# Reading a minibinder's interface through its mutations

The target is an SRPBCC domain-containing protein from the Terrabacteria group, possibly one domain of a longer chain.

Target sequence: MKDWREFRLRVFVDRSQEAVFSAWVRSGELERWFLTKAEYYDKEGKPLDPAESAVRGCTYRWEWVEGTIEKGSILTSDGFGSLAFSFGDGCTVALTLARLDGRTAIELLQSHVMTDVDRRERFYVDCLQGWTFYLANLKSVLEGGLDLREKEPVGAHLVNV

The starting minibinder, 93 residues long: HDDDDEDEEELLIQAMTFFKNMFQYLFRRAKRAKKDGDKDEVPKVKKAIKRFFDHVKAVFKQFGGDAEDFFEFFFSDFSDDEDFLEFFEESSS

Backbone model:
């Protein structure tokens, strides 16, 4: 039976574990692949510098290109390979990094602690879809490739063609 | 429940359709770059397509799909597109 309470994704990035971990905990890094606007705040509510790493007890405000805003907290962090944060309505995302075959493996586990049955399946699929895309973009951007979010004015160009 | 199976299939198809649309966007971007003679852009988009394709394929397999179903779903709309077929023949060799 499918477990709508959690899903796992894995991606390999040909960069150091430090670079990969930094991409999640520094707001300046998040804006390179994930968000339009990323902010981390310390326990006193003071904004962190974009290059400063968030730790346990920091909070976040994340805004995507379409204007969706999420707020949450860094629940745990060991500073190098393990990170968990609150996400959405009652979910937790946990990241585990490890070196494997000369690359950094990222394992993402999203757990749905308390979600209305009717909303749980839709939220599960929406998040699975989103994380699949953004993990691919993380890999692309960190490996020096294209930012998959960069839709040049393709809409205007496609209208002409 | 039969309803659970039907709902799951519909949701999974929606997710795969999202990825198919993203793949179509990248392919159109590659075609435009090739038409424009943009020698720097073409390899960048080709590499992005390969990375995205490999990643989505891996996720599809993780959830029980096989490679033949993946190819049929993602490329059935492009079977007649000569530029698309040529692109993937180059990439797969």

The binder docks with two helices. From helix 1, Leu11, Phe18, Phe19 and Met22 line the target helix running through Glu121, Val125, Gln129 and Phe133, while Tyr25, Leu26 and Arg29 reach the target loop around Leu146 and Glu150. Helix 2 stretches from that loop, past target Ala136 and Thr132, to the strand carrying target Arg8 and Leu9.

All structures and binding changes here are computer predictions, with no laboratory measurement behind them. Mutations are always in the binder, and each mutant is built on and compared with the incumbent, the best design so far.

## 1. p.Glu8Leu's position with methionine: p.Glu8Met and p.Gln62Leu

Binder Glu8 rests on target Trp4, and binder Gln62 hydrogen-bonds to the backbone of target Arg8. The modelled interface deteriorates sharply. Met8 only grazes target Trp4, Leu62 makes a backbone hydrogen bond to target Lys2, and binder Val59 leaves target Leu9. Leucine's side chain cannot hydrogen-bond, which may loosen the hold on the strand.

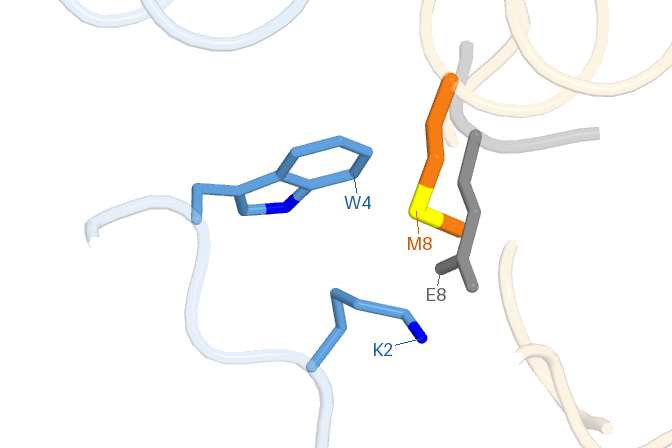
The p.Glu8Met site near target Lys2 and Trp4, with the old side chain gray, the new one orange and target residues blue. Each close-up shows one of several predicted models, with close polar atoms joined by dashes; only those that persist from model to model count as bonds in the text.

## 2. p.Phe18Gln and p.Phe52Ile

Binder Phe18 lies against target Gln129 and Phe133, and binder Phe52 against target Ala136. Predicted affinity decreases greatly. Gln18 hydrogen-bonds to target Gln129 but loses Phe133, while Ile52 touches target Ala136 and Leu148. A polar bond may be poor compensation for lost aromatic packing.

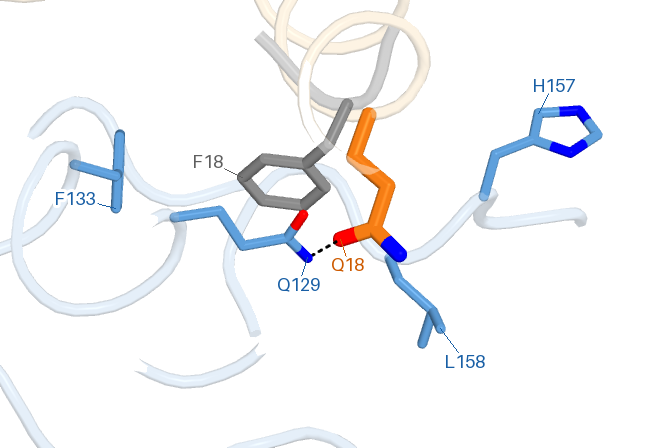
Close-up of p.Phe18Gln with target Gln129 and Phe133.

## 3. p.Phe18His and p.Arg32Glu

Histidine replaces the binder ring beside target Gln129 and Phe133, and the charge is reversed at binder Arg32, which has no stable target partner. The modelled interaction gets much weaker. His18 meets target Gln129 and Val159 but not Phe133, Glu32 stays unengaged, and binder His55 loses target Ala136. A smaller, more polar ring seems an inadequate substitute.

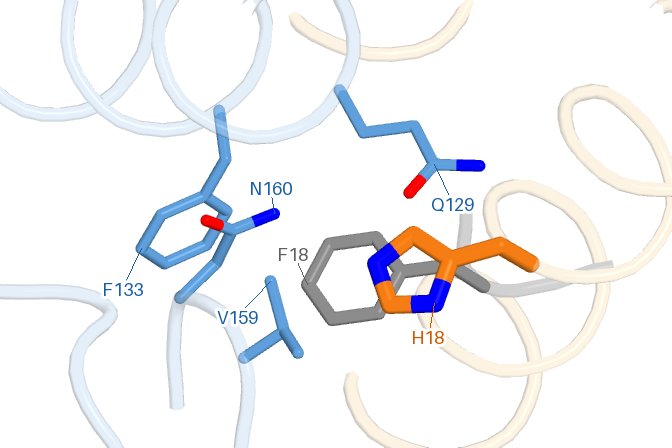
Close-up of p.Phe18His with target Gln129, Phe133 and Val159.

## 4. p.Arg29Ile and p.Arg32Lys

Binder Arg29 leans on target Leu146 and hydrogen-bonds to the backbone of target Glu150; binder Arg32 has no lasting contact. The pair is predicted to impair binding severely. Ile29 touches target Lys151 instead, Lys32 remains free, and binder Met22 gains target Glu152. Isoleucine lacks arginine's reach and hydrogen-bond donors, a plausible source of the loss.

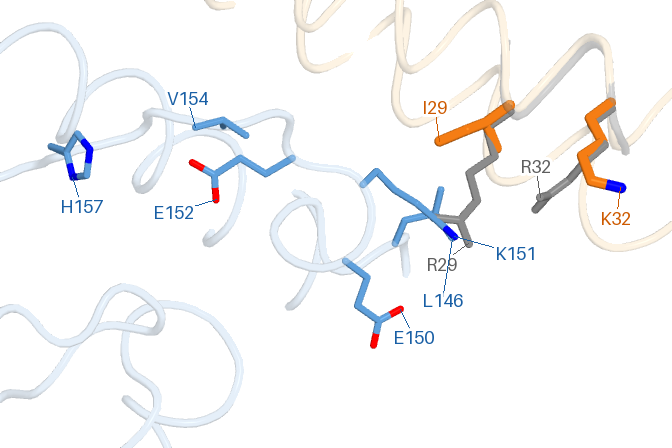
The p.Arg29Ile and p.Arg32Lys sites with target Leu146, Glu150 and Lys151.

## 5. p.Arg29Leu and p.Phe63Leu

This mutant changes binder Arg29, beside target Leu146 and Glu150, and binder Phe63, which covers target Leu128. The modelled interface deteriorates badly. No reliable docking emerges, so new contacts cannot be read; disturbing widely separated supports together may be too much.

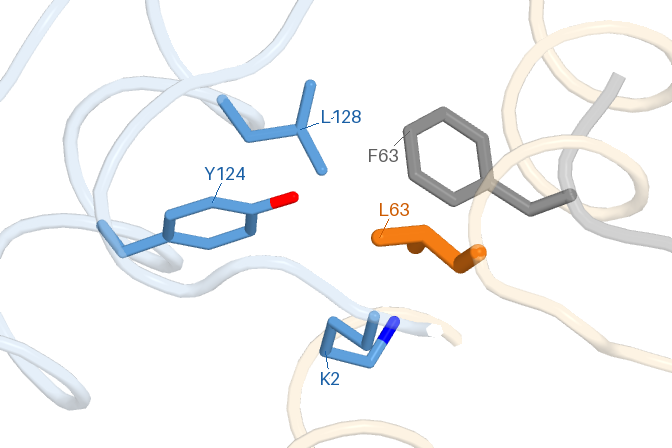
Close-up of p.Phe63Leu with target Tyr124 and Leu128.

## 6. p.Phe18Gln and p.Leu26Phe

Binder Phe18 contacts target Gln129 and Phe133, while binder Leu26 meets target Leu148. Predicted affinity decreases steeply. Phe26 keeps target Leu148, but Gln18 retains only target Gln129. Every replacement of Phe18 so far has lost target Phe133, suggesting that this pairing matters, although none was tested alone.

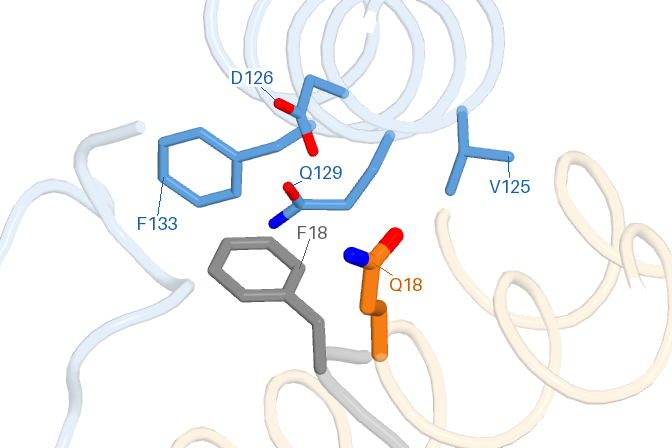
Close-up of p.Phe18Gln with target Val125, Gln129 and Phe133.

## 7. p.Arg32Lys and p.Val59Lys

Binder Arg32 sits clear of the target, whereas binder Val59 nestles against target Leu9 and Thr132. The modelled interaction gets far weaker, and the binder's placement becomes uncertain. The likelier cause is a long, charged lysine in a site that held a compact hydrophobic group.

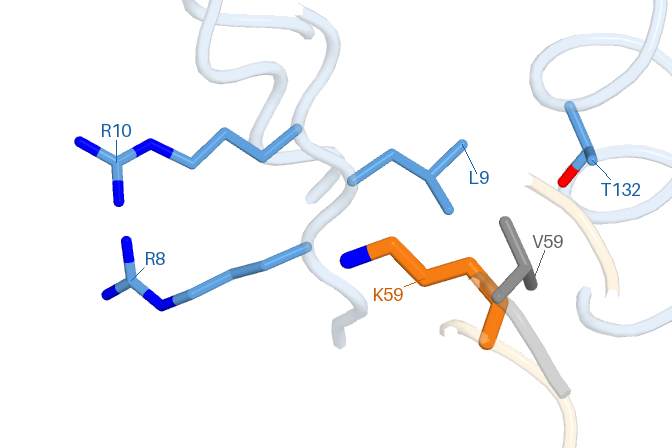
Close-up of p.Val59Lys with target Leu9 and Thr132.

## 8. p.Arg51Leu and p.Phe52Asn

Binder Arg51 touches target Ser140 and forms a salt bridge with target Glu143; binder Phe52 lies on target Ala136. These mutations are predicted to impair binding heavily. Leu51 meets target Lys139 and binder Lys47 takes over the salt bridge, but Asn52 only skims target Phe133, Ala136 and Leu148. Binder His55 loses its hydrogen bond to target Thr132, and binder Val59 loses target Leu9. A small polar residue probably fills this greasy patch poorly.

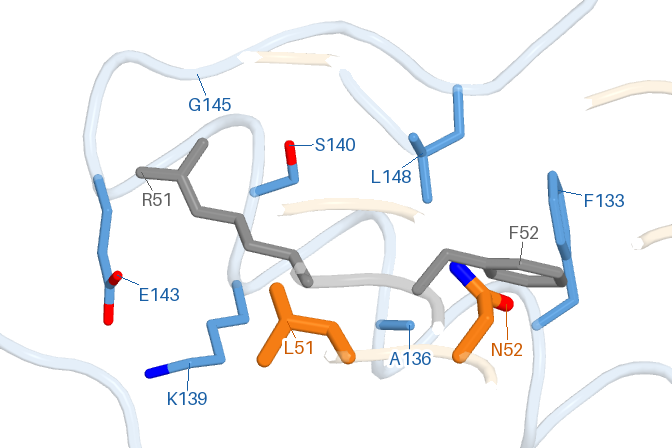
The p.Arg51Leu and p.Phe52Asn sites with target Ala136, Lys139 and Glu143.

## 9. p.Phe19Arg and p.Arg29Asn

Binder Phe19 presses against target Gln129 and Thr132, and binder Arg29 holds the target loop at Leu146 and Glu150. Predicted affinity decreases drastically, with no trustworthy bound arrangement. Burying a charge at position 19 or shortening the side chain at 29 could each be responsible.

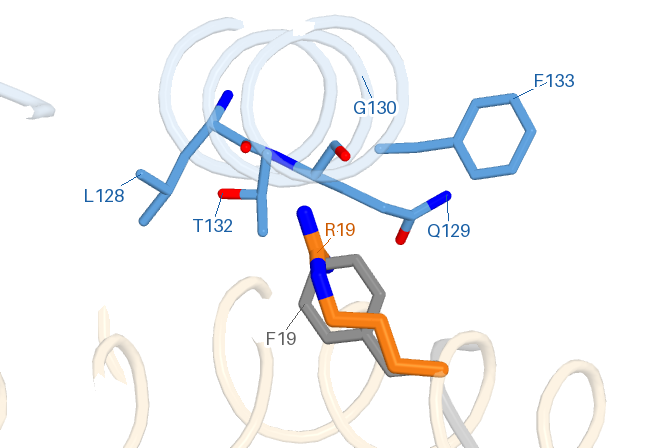
The p.Phe19Arg variant overlaid on the earlier design's pose, with target Gln129, Thr132 and Phe133.

## 10. p.Tyr25Gln and p.Arg29Val

Binder Tyr25 and Arg29 both hydrogen-bond to the backbone of target Glu150. Tyr25 also touches target Lys151 and Val154, and Arg29 target Leu146. The modelled interface deteriorates greatly. The binder has no dependable position, perhaps because both of these ties to the loop change at once.

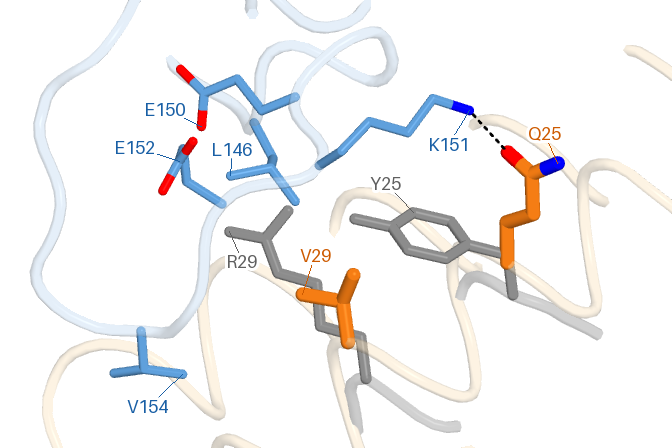
The p.Tyr25Gln and p.Arg29Val sites with target Leu146, Glu150, Lys151 and Val154.

## 11. p.Ala15Leu and p.Phe63His

Binder Ala15 brushes target Val125 and Gln129, and binder Phe63 rests on target Leu128. The modelled interaction gets weaker. Leu15 reaches target Leu128 and Gln129, and His63 keeps Leu128. Some contacts appear elsewhere, but binder Leu11 loses target Glu121 and binder Phe19 loses target Gln129. Extra bulk may shift helix 1, or histidine may suit the nonpolar site less well.

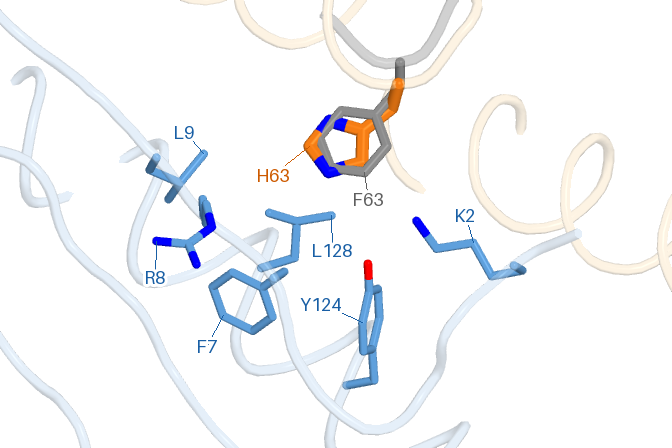
Close-up of p.Phe63His with target Leu9, Tyr124 and Leu128.

## 12. p.Phe52Tyr and p.Val59Ser

Binder Phe52 contacts target Ala136, and binder Val59 contacts target Leu9 and Thr132. Predicted affinity decreases. Tyr52 switches to target Phe133, while Ser59 hardly reaches valine's former partners. Both mutations add polarity, and the lost hydrophobic fit may outweigh new hydrogen bonds, such as binder Gln14 to target Asp126.

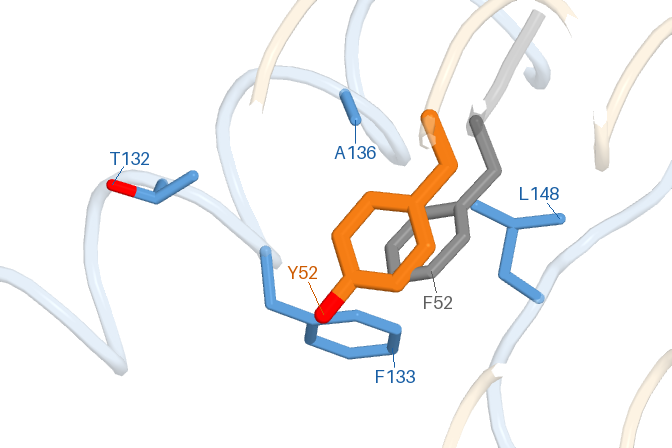
Close-up of p.Phe52Tyr with target Phe133 and Ala136.

## 13. p.Leu11Ile and p.His55Asp

Binder Leu11 lies along target Glu121 and Val125. Binder His55 fits among target Val11, Thr132 and Ala136, hydrogen-bonding to Thr132's backbone. The combination is predicted to impair binding. Ile11 keeps its partners and adds target Trp4, but Asp55 makes only faint contact, and binder Val59 loses target Leu9. A short carboxylate probably leaves this largely nonpolar site underfilled.

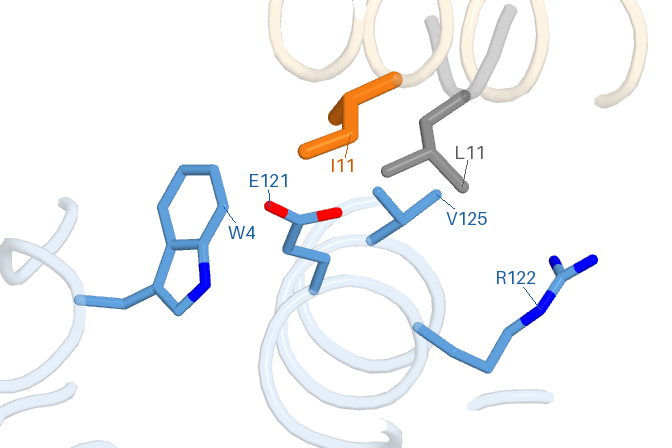
Close-up of p.Leu11Ile with target Trp4, Glu121 and Val125.

## 14. p.Glu8Leu and p.Tyr25Arg

Binder Glu8 sits on target Trp4; binder Tyr25 bonds to target Glu150's backbone and touches target Lys151 and Val154. The modelled interface improves, and this mutant becomes the incumbent. Leu8 stays on target Trp4, Arg25 only skirts the loop, and binder Phe19 gains target Phe133. Leucine may suit tryptophan better than glutamate does, and arginine may favor the acidic loop, but their contributions cannot be separated.

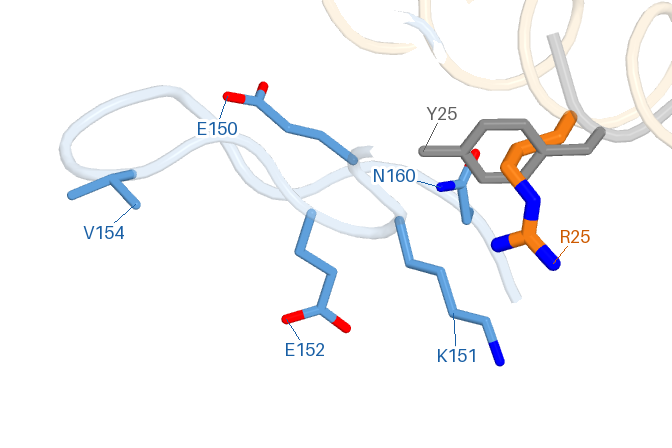
Close-up of p.Tyr25Arg with target Glu150, Lys151 and Asn160.

## 15. p.Arg51Ala and p.Phe53Leu

In the new incumbent, binder Arg51 touches target Lys139 and pairs with target Glu143, while binder Phe53 has no consistent target contact. Predicted affinity increases, so both mutations are carried forward. Ala51 sits against target Lys139 and Ser140, and Leu53 stays off the interface. Binder Lys44 gains a backbone-to-backbone hydrogen bond with target Leu146, and binder Lys47 meets target Gly144. Binder His55 gains target Leu135 but loses its hydrogen bond. A small residue may let helix 2 settle closer, though Leu53 could contribute indirectly.

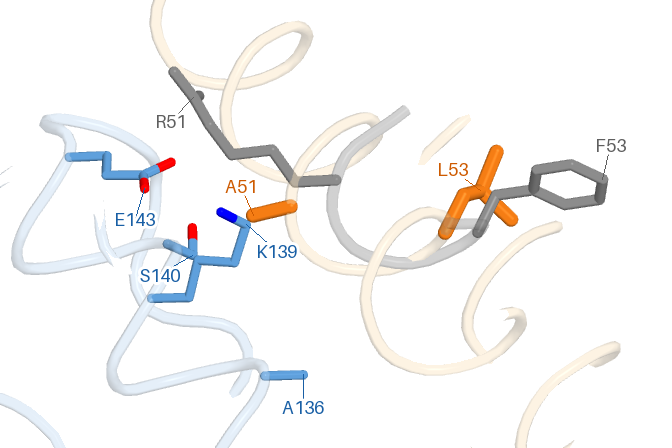
The p.Arg51Ala and p.Phe53Leu sites with target Lys139, Ser140 and Glu143.

## 16. p.Gln14Lys and p.Lys47Phe

Binder Gln14 now has no regular target partner, and binder Lys47 lies against target Gly144. The modelled interaction gets much weaker. Lys14 grazes target Gln129, and Phe47 meets target Glu143 and Gly145. Binder Lys44 loses target Gly145 and its bond to target Leu146, suggesting that the rigid ring displaces the loop.

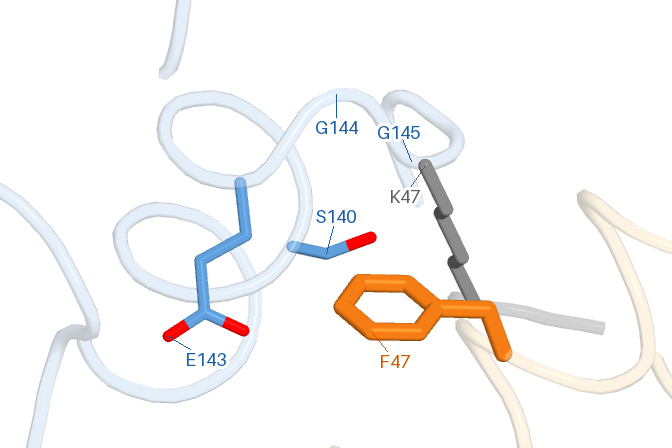
Close-up of p.Lys47Phe with target Glu143, Gly144 and Gly145.

## 17. p.Gln14Lys and p.Ala48Gly

The unengaged binder Gln14 changes alongside binder Ala48, which touches target Leu146. Predicted affinity is essentially unchanged, and the incumbent stays. Lys14 finds no partner, Gly48 brushes the loop, and binder Lys47 gains target Gly145. Lysine's apparent tolerance here points to p.Lys47Phe as the previous mutant's main problem.

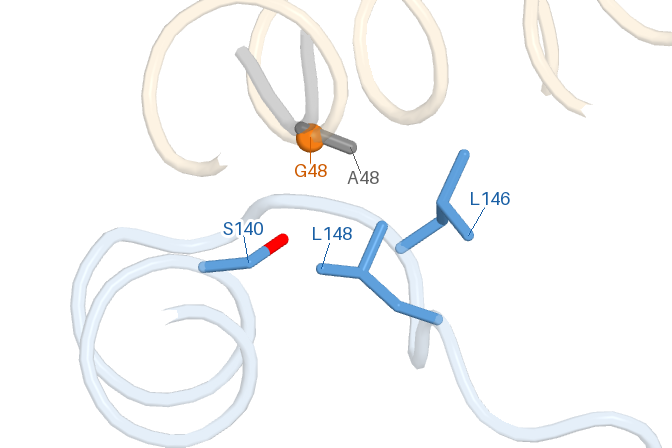
Close-up of p.Ala48Gly with target Ser140, Leu146 and Leu148.

## What this target wants

The best design is mutant 15, carrying p.Glu8Leu, p.Tyr25Arg, p.Arg51Ala and p.Phe53Leu. Its interface is confidently modelled, and it is predicted to bind better than the start.

Final sequence: HDDDDEDLEELLIQAMTFFKNMFQRLFRRAKRAKKDGDKDEVPKVKKAIKAFLDHVKAVFKQFGGDAEDFFEFFFSDFSDDEDFLEFFEESSS

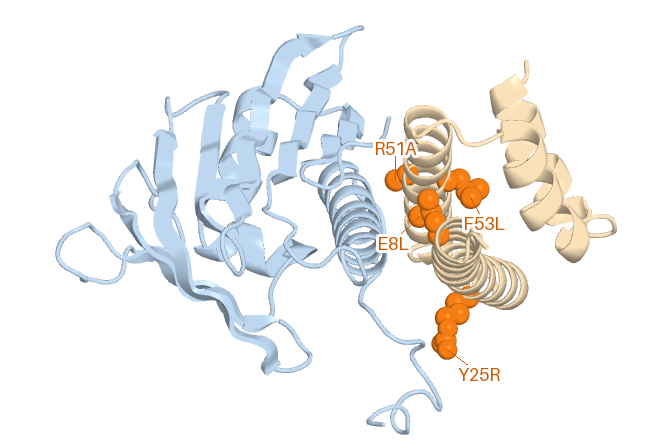
The final complex, target pale blue and binder pale orange, with side chains that differ from the start as orange spheres.

Because mutations came in pairs, single-position preferences remain inferences. On binder helix 1, the predictions favor phenylalanines at 18 and 19 against target Gln129 and Phe133, leucine at 8 on target Trp4, and arginine at 29 beside target Leu146. Position 25 can give up its tyrosine.

On helix 2, they favor lysine at 47 and alanine at 51, with the backbone of Lys44 bonded to target Leu146; the salt bridge to target Glu143 appears dispensable. His55, Val59 and Phe63 cover the patch around target Leu9, Leu128 and Thr132, while Gln62 bonds to the strand. Phe52 is worth keeping too, although it makes no clear target contact in the final model.

The predictions argue against polar or charged replacements for the binder's phenylalanines at the interface or for Val59, an acid at 55, shorter side chains at 29, and a bulky ring at 47.